# Mutational analysis of a minibinder against a Novosphingobium esterase

The starting design is a three-helix minibinder of 64 residues that rests against its target, an esterase from Novosphingobium, with every helix making contact. Structures and effects on binding are all computed predictions rather than measurements.

Target sequence: MTNYRYPSEQDHVPLILLVPGAPLAEGHWMNRWARWSEHCRVLELGLWDEPHRNTWVNKLNLAVRRADRPVVIVTDDIAALALAWWVEFESVGKENPVLGAIVVNPPNMDLPGADRRLSRFGACPRQPLPFTSFMVGDLDASMAQQRSMIRLAKDWDSFPVCDDTRGDWASGWMILQSVLGEVPAASFSPGWSYDENLAVKQALRQWAGI

Starting binder sequence: MSEEDEKELERSIRIINRLKEARPKFIESVGDEEKGKRYSNWLMYYALKDDEWKDEMEEVFNSL

Predicted structure:
Amino acid sequence: MTNYRYPSEQDHVPLILLVPGAPLAEGHWMNRWARWSEHCRVLELGLWDEPHRNTWVNKLNLAVRRADRPVVIVTDDIAALALAWWVEFESVGKENPVLGAIVVNPPNMDLPGADRRLSRFGACPRQPLPFTSFMVGDLDASMAQQRSMIRLAKDWDSFPVCDDTRGDWASGWMILQSVLGEVPAASFSPGWSYDENLAVKQALRQWAGI
Amino acid sequence: MSEEDEKELERSIRIINRLKEARPKFIESVGDEEKGKRYSNWLMYYALKDDEWKDEMEEVFNSL
Repeated sequence: MTNYRYPSEQDHVPLILLVPGAPLAEGHWMNRWARWSEHCRVLELGLWDEPHRNTWVNKLNLAVRRADRPVVIVTDDIAALALAWWVEFESVGKENPVLGAIVVNPPNMDLPGADRRLSRFGACPRQPLPFTSFMVGDLDASMAQQRSMIRLAKDWDSFPVCDDTRGDWASGWMILQSVLGEVPAASFSPGWSYDENLAVKQALRQWAGI
Repeated sequence: MSEEDEKELERSIRIINRLKEARPKFIESVGDEEKGKRYSNWLMYYALKDDEWKDEMEEVFNSL
């Protein structure tokens, strides 16, 4: 019922590092999250006209190293590549300050020529991430984008989710709490509750008139 | 990526597309917007990860 609190207020609340892939519009959910919580901080990687892998990795590395507390990394769009290459270049392993990651709407890695911003990043790393991660696809994603995301989630060992990421993306708070261990990841998985599983099946059949 | 993996991906995509098309009316049928959104998202997750749920959803969609 109410076990979503951290054990200790300020000393145990992680830094939620929000990493956009482009300059943030005023209404972007990352800006809304940063206003909503003092624990959310936007890291702007810059170089928006021609993103550069090593520079982005260095900026991400510095932000994580300078944090005075554990970190959850939330990437949007191409910033997912900064995360992946950071893990690769810094040989990130078990002893790291990152509690988990949420990777939102990563670019299509199966069509390397379709997005000019990818030109400076090389082949996307395809190894498992060394921390709990969720990969979130927009409900409006094209079939090609969905295919690419599902493949990437398999490679990164991320928990795939489809969600409506428009507006303020308030439902993403539940995903964030799952990363923090306050809401079991099973709340996004089948079979964690017999009653809930049955309720979802009944809702589907009721809608279909069966 | 193997041919078996591609077949399963295509199956998941077909189910998800049908769920997306149905989403507004499904949420209306549940009668609670937040509950309906959560259930819709759970079904899409199941379409990605769970063969028994994929079978269930295909059976439902084929009955329409």

On binder helix 1, Glu6 and Glu10 form salt bridges with target Arg151 and Arg147. Helix 2 lies against the target strand around Pro160 and places Tyr39 and Leu43 on the target helix bearing Val200. Helix 3 meets that same helix, and binder Ala22, Phe26, Ser29, Phe61 and Leu64 gather around its Trp207. Below, residue numbers above 64 always belong to the target, and the parent is the best design at the time of each trial.

## Trial 1: L9Q and I13F

L9Q replaces a helix 1 leucine that grazes target Ile150 and Arg151, and I13F enlarges an isoleucine resting on Arg147. The pair is a predicted loss for binding and is discarded. The variant cannot be placed on the target with confidence, so contacts offer no explanation.

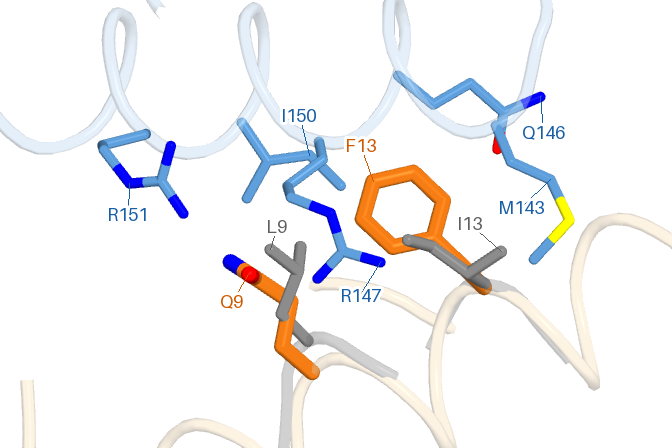
I13F and L9Q overlaid on the parent's pose near target Arg147, Ile150 and Arg151, with old side chains gray, new ones orange and target residues blue. Here and below, any dashes link polar atoms that lie close in one sampled model; the text follows the consensus of the predictions, so the two can differ.

## Trial 2: L48M and F61W

L48M alters a helix 2 contact with target Pro160, and F61W a helix 3 contact with Trp207. Swapping them in is expected to weaken binding, so the parent stays. Both contacts persist and Met48 also reaches Ile150, but binder Trp42 and Tyr46 leave Ser187 and Pro190. That rearrangement along the target loop may outweigh the gains.

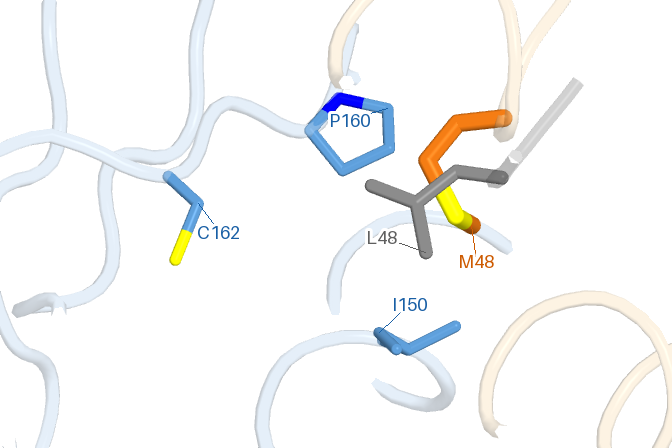
L48M with target Ile150, Pro160 and Cys162.

## Trial 3: Y39W and M44H

Y39W replaces a helix 2 tyrosine that hydrogen-bonds to target Glu196 and lies against Ala199, Val200 and Ala203; M44H replaces a methionine touching Cys162. Predicted association is strongly disfavored relative to the parent, which is retained. No reliable pose emerges. The bulkier ring, the missing hydroxyl or the more polar histidine could each be responsible.

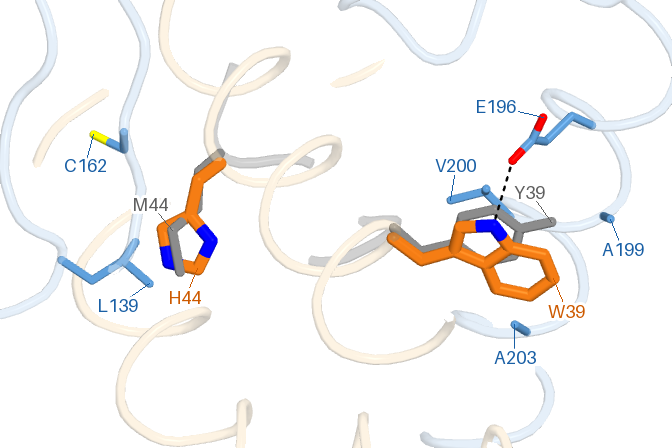
Y39W and M44H with target Cys162, Glu196, Val200 and Ala203.

## Trial 4: N41F

N41F changes a helix 2 asparagine that only brushes target Cys162. The computed verdict is improved binding, and the variant becomes the parent. Phe41 sits against Val161, Asp163 and Met174, and binder Tyr45 gains a hydrogen bond to the Phe188 backbone. The ring probably covers a largely nonpolar patch between target strand and helix that the small amide leaves open.

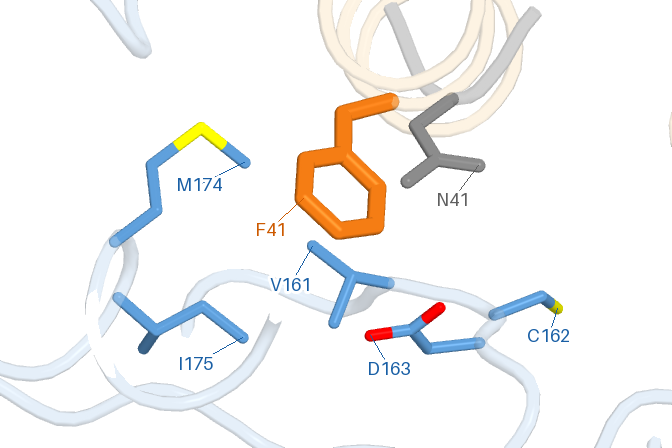
N41F with target Val161, Asp163 and Met174.

## Trial 5: L9I and E56D

L9I reshapes a side chain that now contacts target Arg147, Ile150 and Arg151. E56D shortens a helix 3 glutamate that touches Lys201 and pairs with Arg205. Predicted binding rises, and both mutations are carried forward. Ile9 exchanges Arg151 for Lys154, Asp56 forms its salt bridge with Lys201, and binder Met57 reaches Leu204. Helix 3 may seat better, though neither mutation can be credited alone.

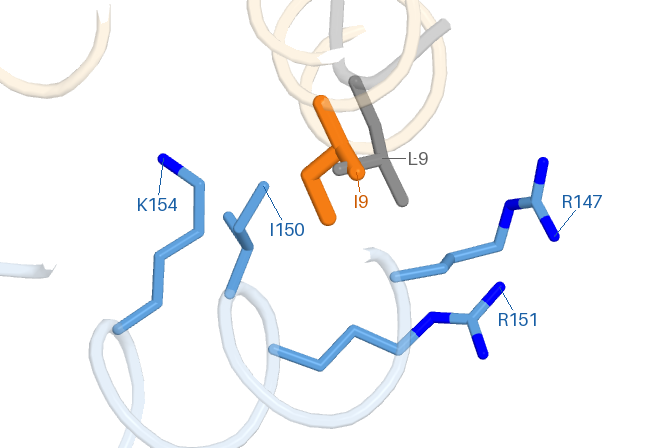
L9I with target Arg147, Ile150, Arg151 and Lys154.

## Trial 6: S29R and V60R

S29R and V60R put arginines in place of a helix 1 serine against target Trp207 and a helix 3 valine against Leu204 and Arg205. Together they are a large predicted loss and are not kept. Arg29 hardly meets Trp207, Arg60 shifts to Gly209, and binder Ala22 loses Trp207. Long, charged side chains seem poorly suited to this mostly nonpolar surface.

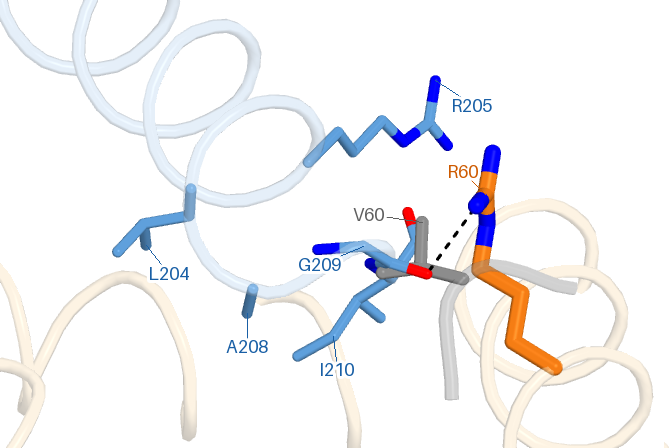
V60R with target Leu204, Arg205 and Gly209.

## Trial 7: R23L and Y45Q

R23L changes a helix 1 arginine lying on target Leu139, and Y45Q a helix 2 tyrosine against Phe134 and Val161. The swap yields a much weaker predicted binder, and the parent stands. Leu23 only skims Leu139, while Gln45 hydrogen-bonds to the Cys162 backbone. That bond apparently cannot make up for the combined loss of aromatic surface and arginine's reach.

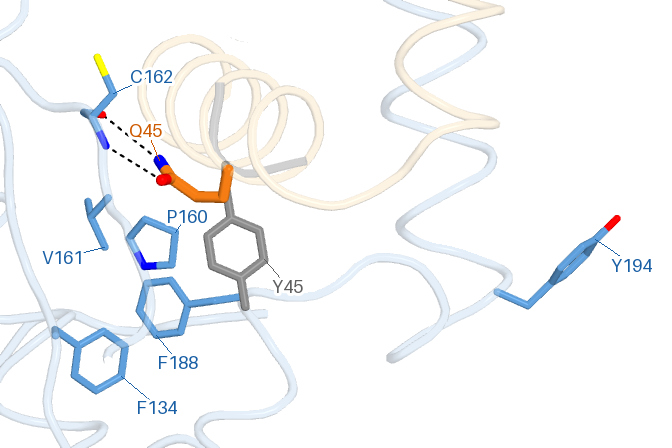
Y45Q with target Phe134, Val161 and Cys162.

## Trial 8: S12W

S12W enlarges a helix 1 serine that has no consistent target contact. Modelled association is heavily disfavored relative to the parent, so serine stays. Trp12 reaches target Ile150 and Pro160, but binder Leu48 loses Pro160, Tyr45 loses Val161 and Met44 loses Leu139. The indole likely competes for space that helix 2 already uses.

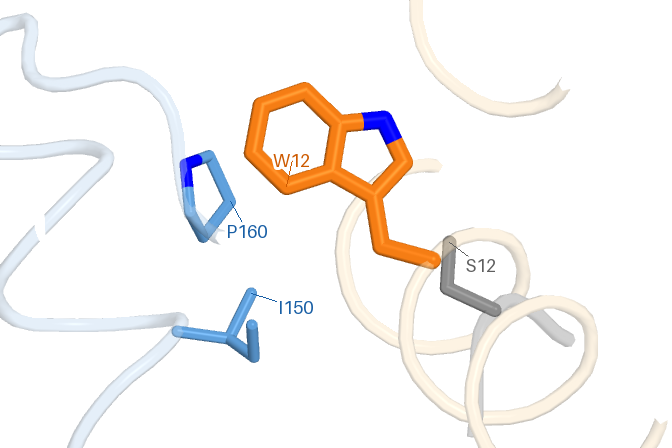
S12W with target Ile150 and Pro160.

## Trial 9: W53Y and S63K

On helix 3, W53Y replaces a tryptophan spanning target Asn197, Val200 and Lys201, and S63K a serine just within reach of Ile210. The prediction is reduced binding, and neither is adopted. Lys63 engages Ile210, but Tyr53 holds only Lys201. The smaller ring plausibly covers too little of the target helix.

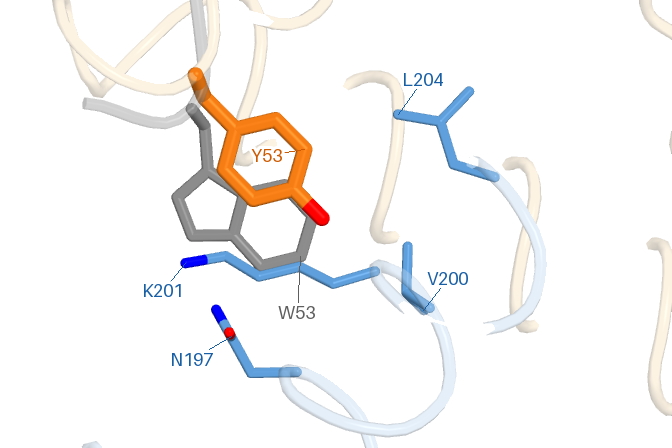
W53Y with target Asn197, Val200 and Lys201.

## Trial 10: I9L and F41N

I9L and F41N restore starting residues. In the parent, Ile9 touches target Arg147, Ile150 and Lys154, while Phe41 contacts Val161, Asp163, Met174, Ile175 and Trp192. Predicted binding drops sharply, and the parent is kept. Leu9 rests only on Arg151; Asn41 retains Val161 and hydrogen-bonds to the Cys162 backbone but abandons the remaining patch. Given trial 4, the missing ring is the likelier cause.

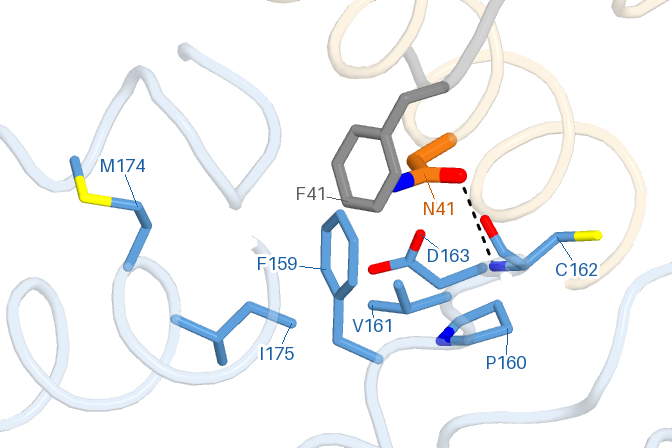
F41N with target Val161, Cys162, Met174 and Ile175.

## Trial 11: I9A

I9A trims the isoleucine that meets target Arg147, Ile150 and Lys154. The mutation is computed to be about binding-neutral, and Ile9 remains. Ala9 still touches Ile150, and binder Asp5 gains a salt bridge with Lys154. Either bulk matters little here or the new charge pair compensates.

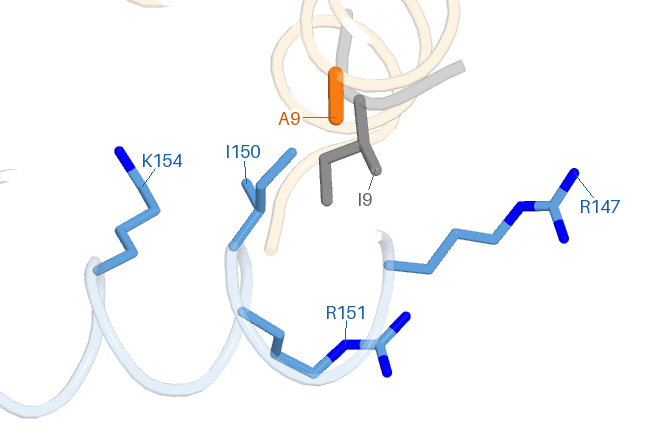
I9A with target Arg147, Ile150 and Lys154.

## Trial 12: L43I and Y46L

On helix 2, L43I alters a leucine against target Val200 and Leu204, and Y46L replaces a tyrosine hydrogen-bonded to Asn197. Swapping them in is expected to leave a far weaker binder, and both are rejected. Ile43 keeps the same partners, whereas Leu46 scarcely reaches Asn197. The lost ring and hydrogen bond may be responsible, although β-branched isoleucine could also disturb helix packing.

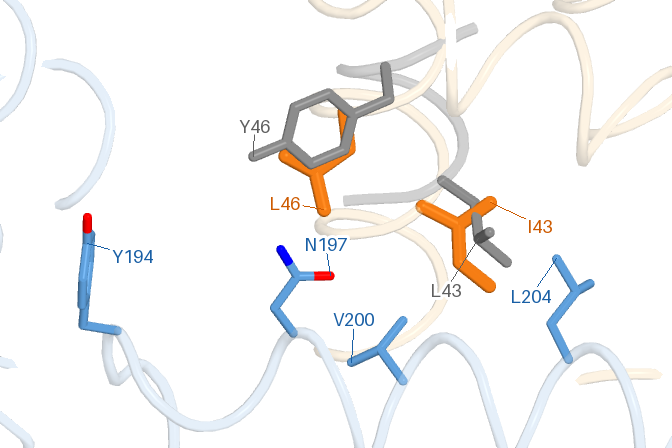
L43I and Y46L with target Asn197, Val200 and Leu204.

## Trial 13: R23Y and R38V

R23Y replaces the arginine on target Leu139, and R38V a helix 2 arginine that lies on Trp192 and pairs with Glu196. Predicted association is far less favorable than for the parent, which stays. The variant's placement is too uncertain to assign contacts. Valine cannot form the salt bridge, a plausible cost, but Tyr23 may also contribute.

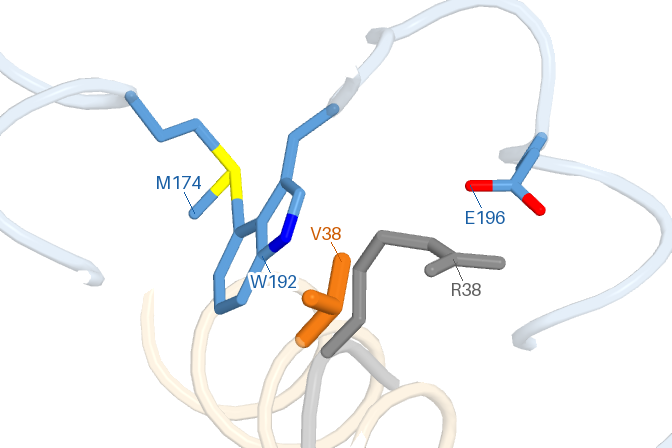
R38V overlaid on the parent's pose, with target Met174, Trp192 and Glu196.

## Trial 14: F41K

F41K puts a positive charge where the ring contacts target Val161, Asp163, Met174, Ile175 and Trp192. The computed verdict is greatly reduced binding, so Phe41 is retained. Lys41 forms a salt bridge with Asp163 but gives up the nonpolar partners, and helix 1 loses contacts with Leu139 and Gln146. Covering this patch appears to matter more than matching its charge.

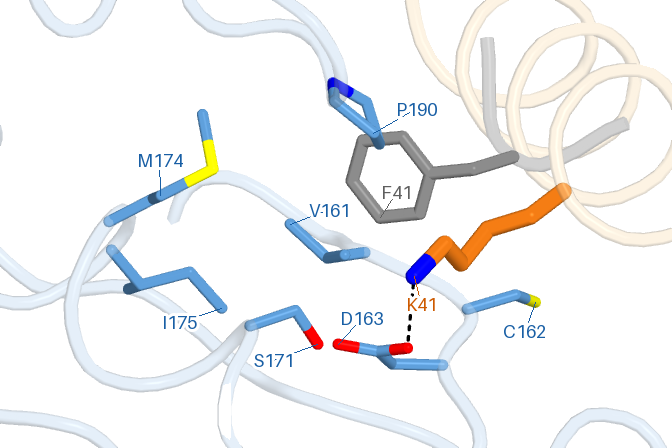
F41K with target Val161, Asp163, Met174 and Ile175.

## Trial 15: K25M and R38K

K25M changes a helix 1 lysine at the fringe of target Trp207, and R38K the arginine engaging Trp192 and Glu196. Modelled binding drops, leaving the parent in place. Met25 stays peripheral and Lys38 keeps both interactions, while binder Tyr39 loses its packing against Glu196. These modest changes do not clearly explain the result.

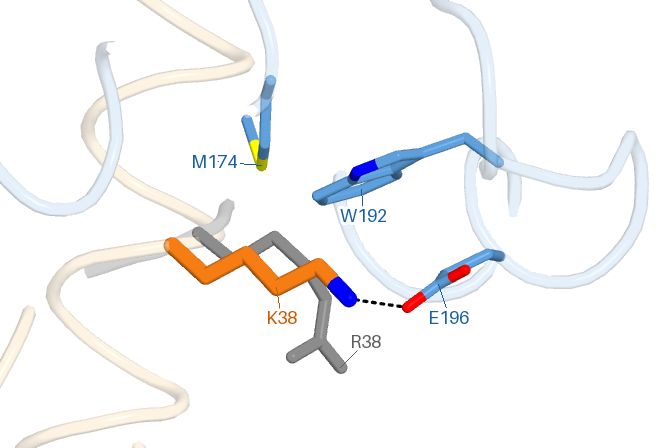
R38K with target Met174, Trp192 and Glu196.

## Trial 16: F41I and F61M

F41I replaces the ring on the patch around target Met174, and F61M the ring against Trp207. The pair is a predicted loss for binding and is set aside. Ile41 holds Val161, Asp163 and Ile175 but misses Met174 and Trp192, and Met61 makes no lasting contact. Both sites may prefer a broad aromatic face, though their effects are not separated.

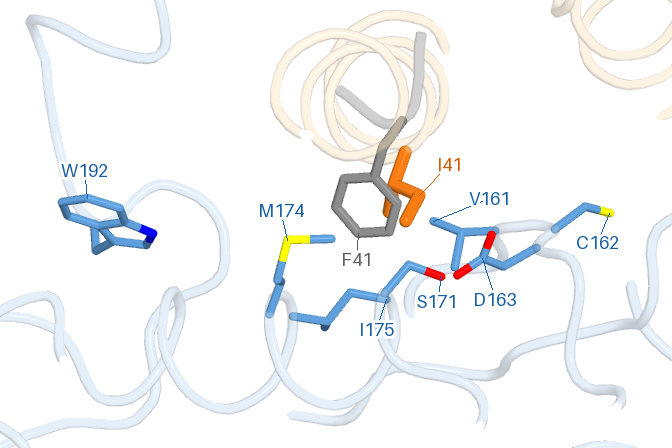
F41I with target Val161, Met174, Ile175 and Trp192.

## Trial 17: K25S and L64M

K25S shortens the lysine that grazes target Trp207, and L64M changes the C-terminal leucine on Trp207 and Ala208. Swapping them in gives a stronger predicted binder, which becomes the parent. Ser25 hydrogen-bonds to Trp207, and Met64 keeps the leucine's partners. The new bond is a plausible source of the gain, but the flexible methionine may also fit better.

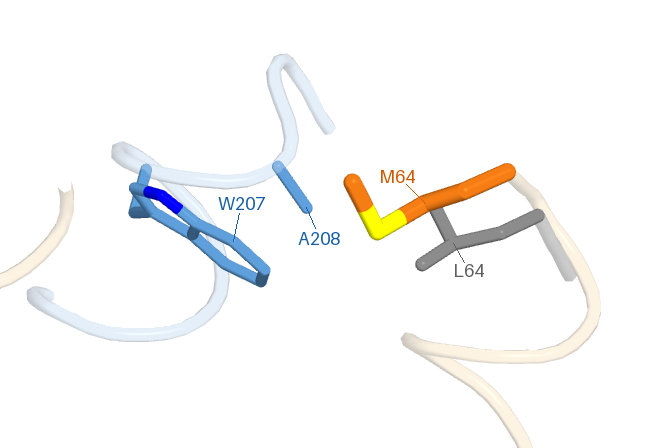
L64M with target Trp207 and Ala208.

## The final design and the target's preferences

The best design overall comes from trial 17 and carries L9I, K25S, N41F, E56D and L64M. It is predicted to bind far better than the start, with a confidently modelled interface.

Final binder sequence: MSEEDEKEIERSIRIINRLKEARPSFIESVGDEEKGKRYSFWLMYYALKDDEWKDDMEEVFNSM

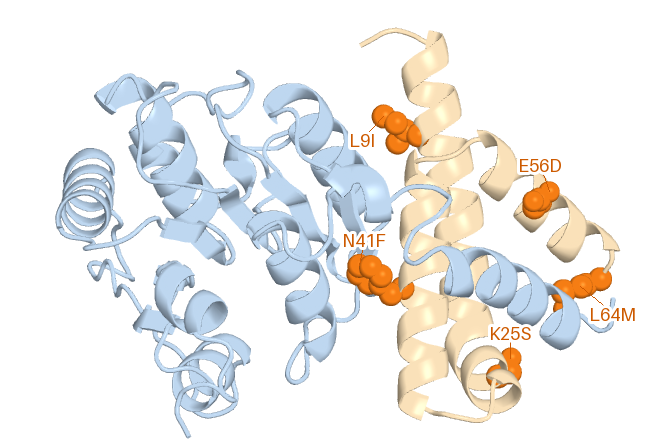
The final complex, with the target pale blue, the binder pale orange and side chains that differ from the start as orange spheres.

The predictions most clearly favor phenylalanine at binder position 41, covering target Val161, Met174, Ile175 and Phe188. Single mutations show asparagine and lysine both faring worse there. Evidence from paired mutations, which is less direct, supports keeping binder Tyr39, Leu43 and Trp53 around target Val200, and aromatic Tyr45 and Tyr46 on helix 2.

Around target Leu204 and Trp207, the predictions favor nonpolar contacts from binder Phe26, Val60, Phe61 and Met64, with small serines at positions 25 and 29, the former hydrogen-bonded to Trp207. Complementary charges accompany this packing: binder Glu6, Glu10, Asp56 and Glu59 pair with target Arg151, Arg147, Lys201 and Arg205, respectively, and binder Arg38 with Glu196. Arginine is also the best-supported choice at position 23, against target Leu139, whereas position 9 tolerates alanine.

The predictions disfavor tryptophan at position 12, arginines together at 29 and 60, and trading interface rings for smaller or polar side chains. A new contact, even a salt bridge or hydrogen bond, seems to help little when it costs established nonpolar packing.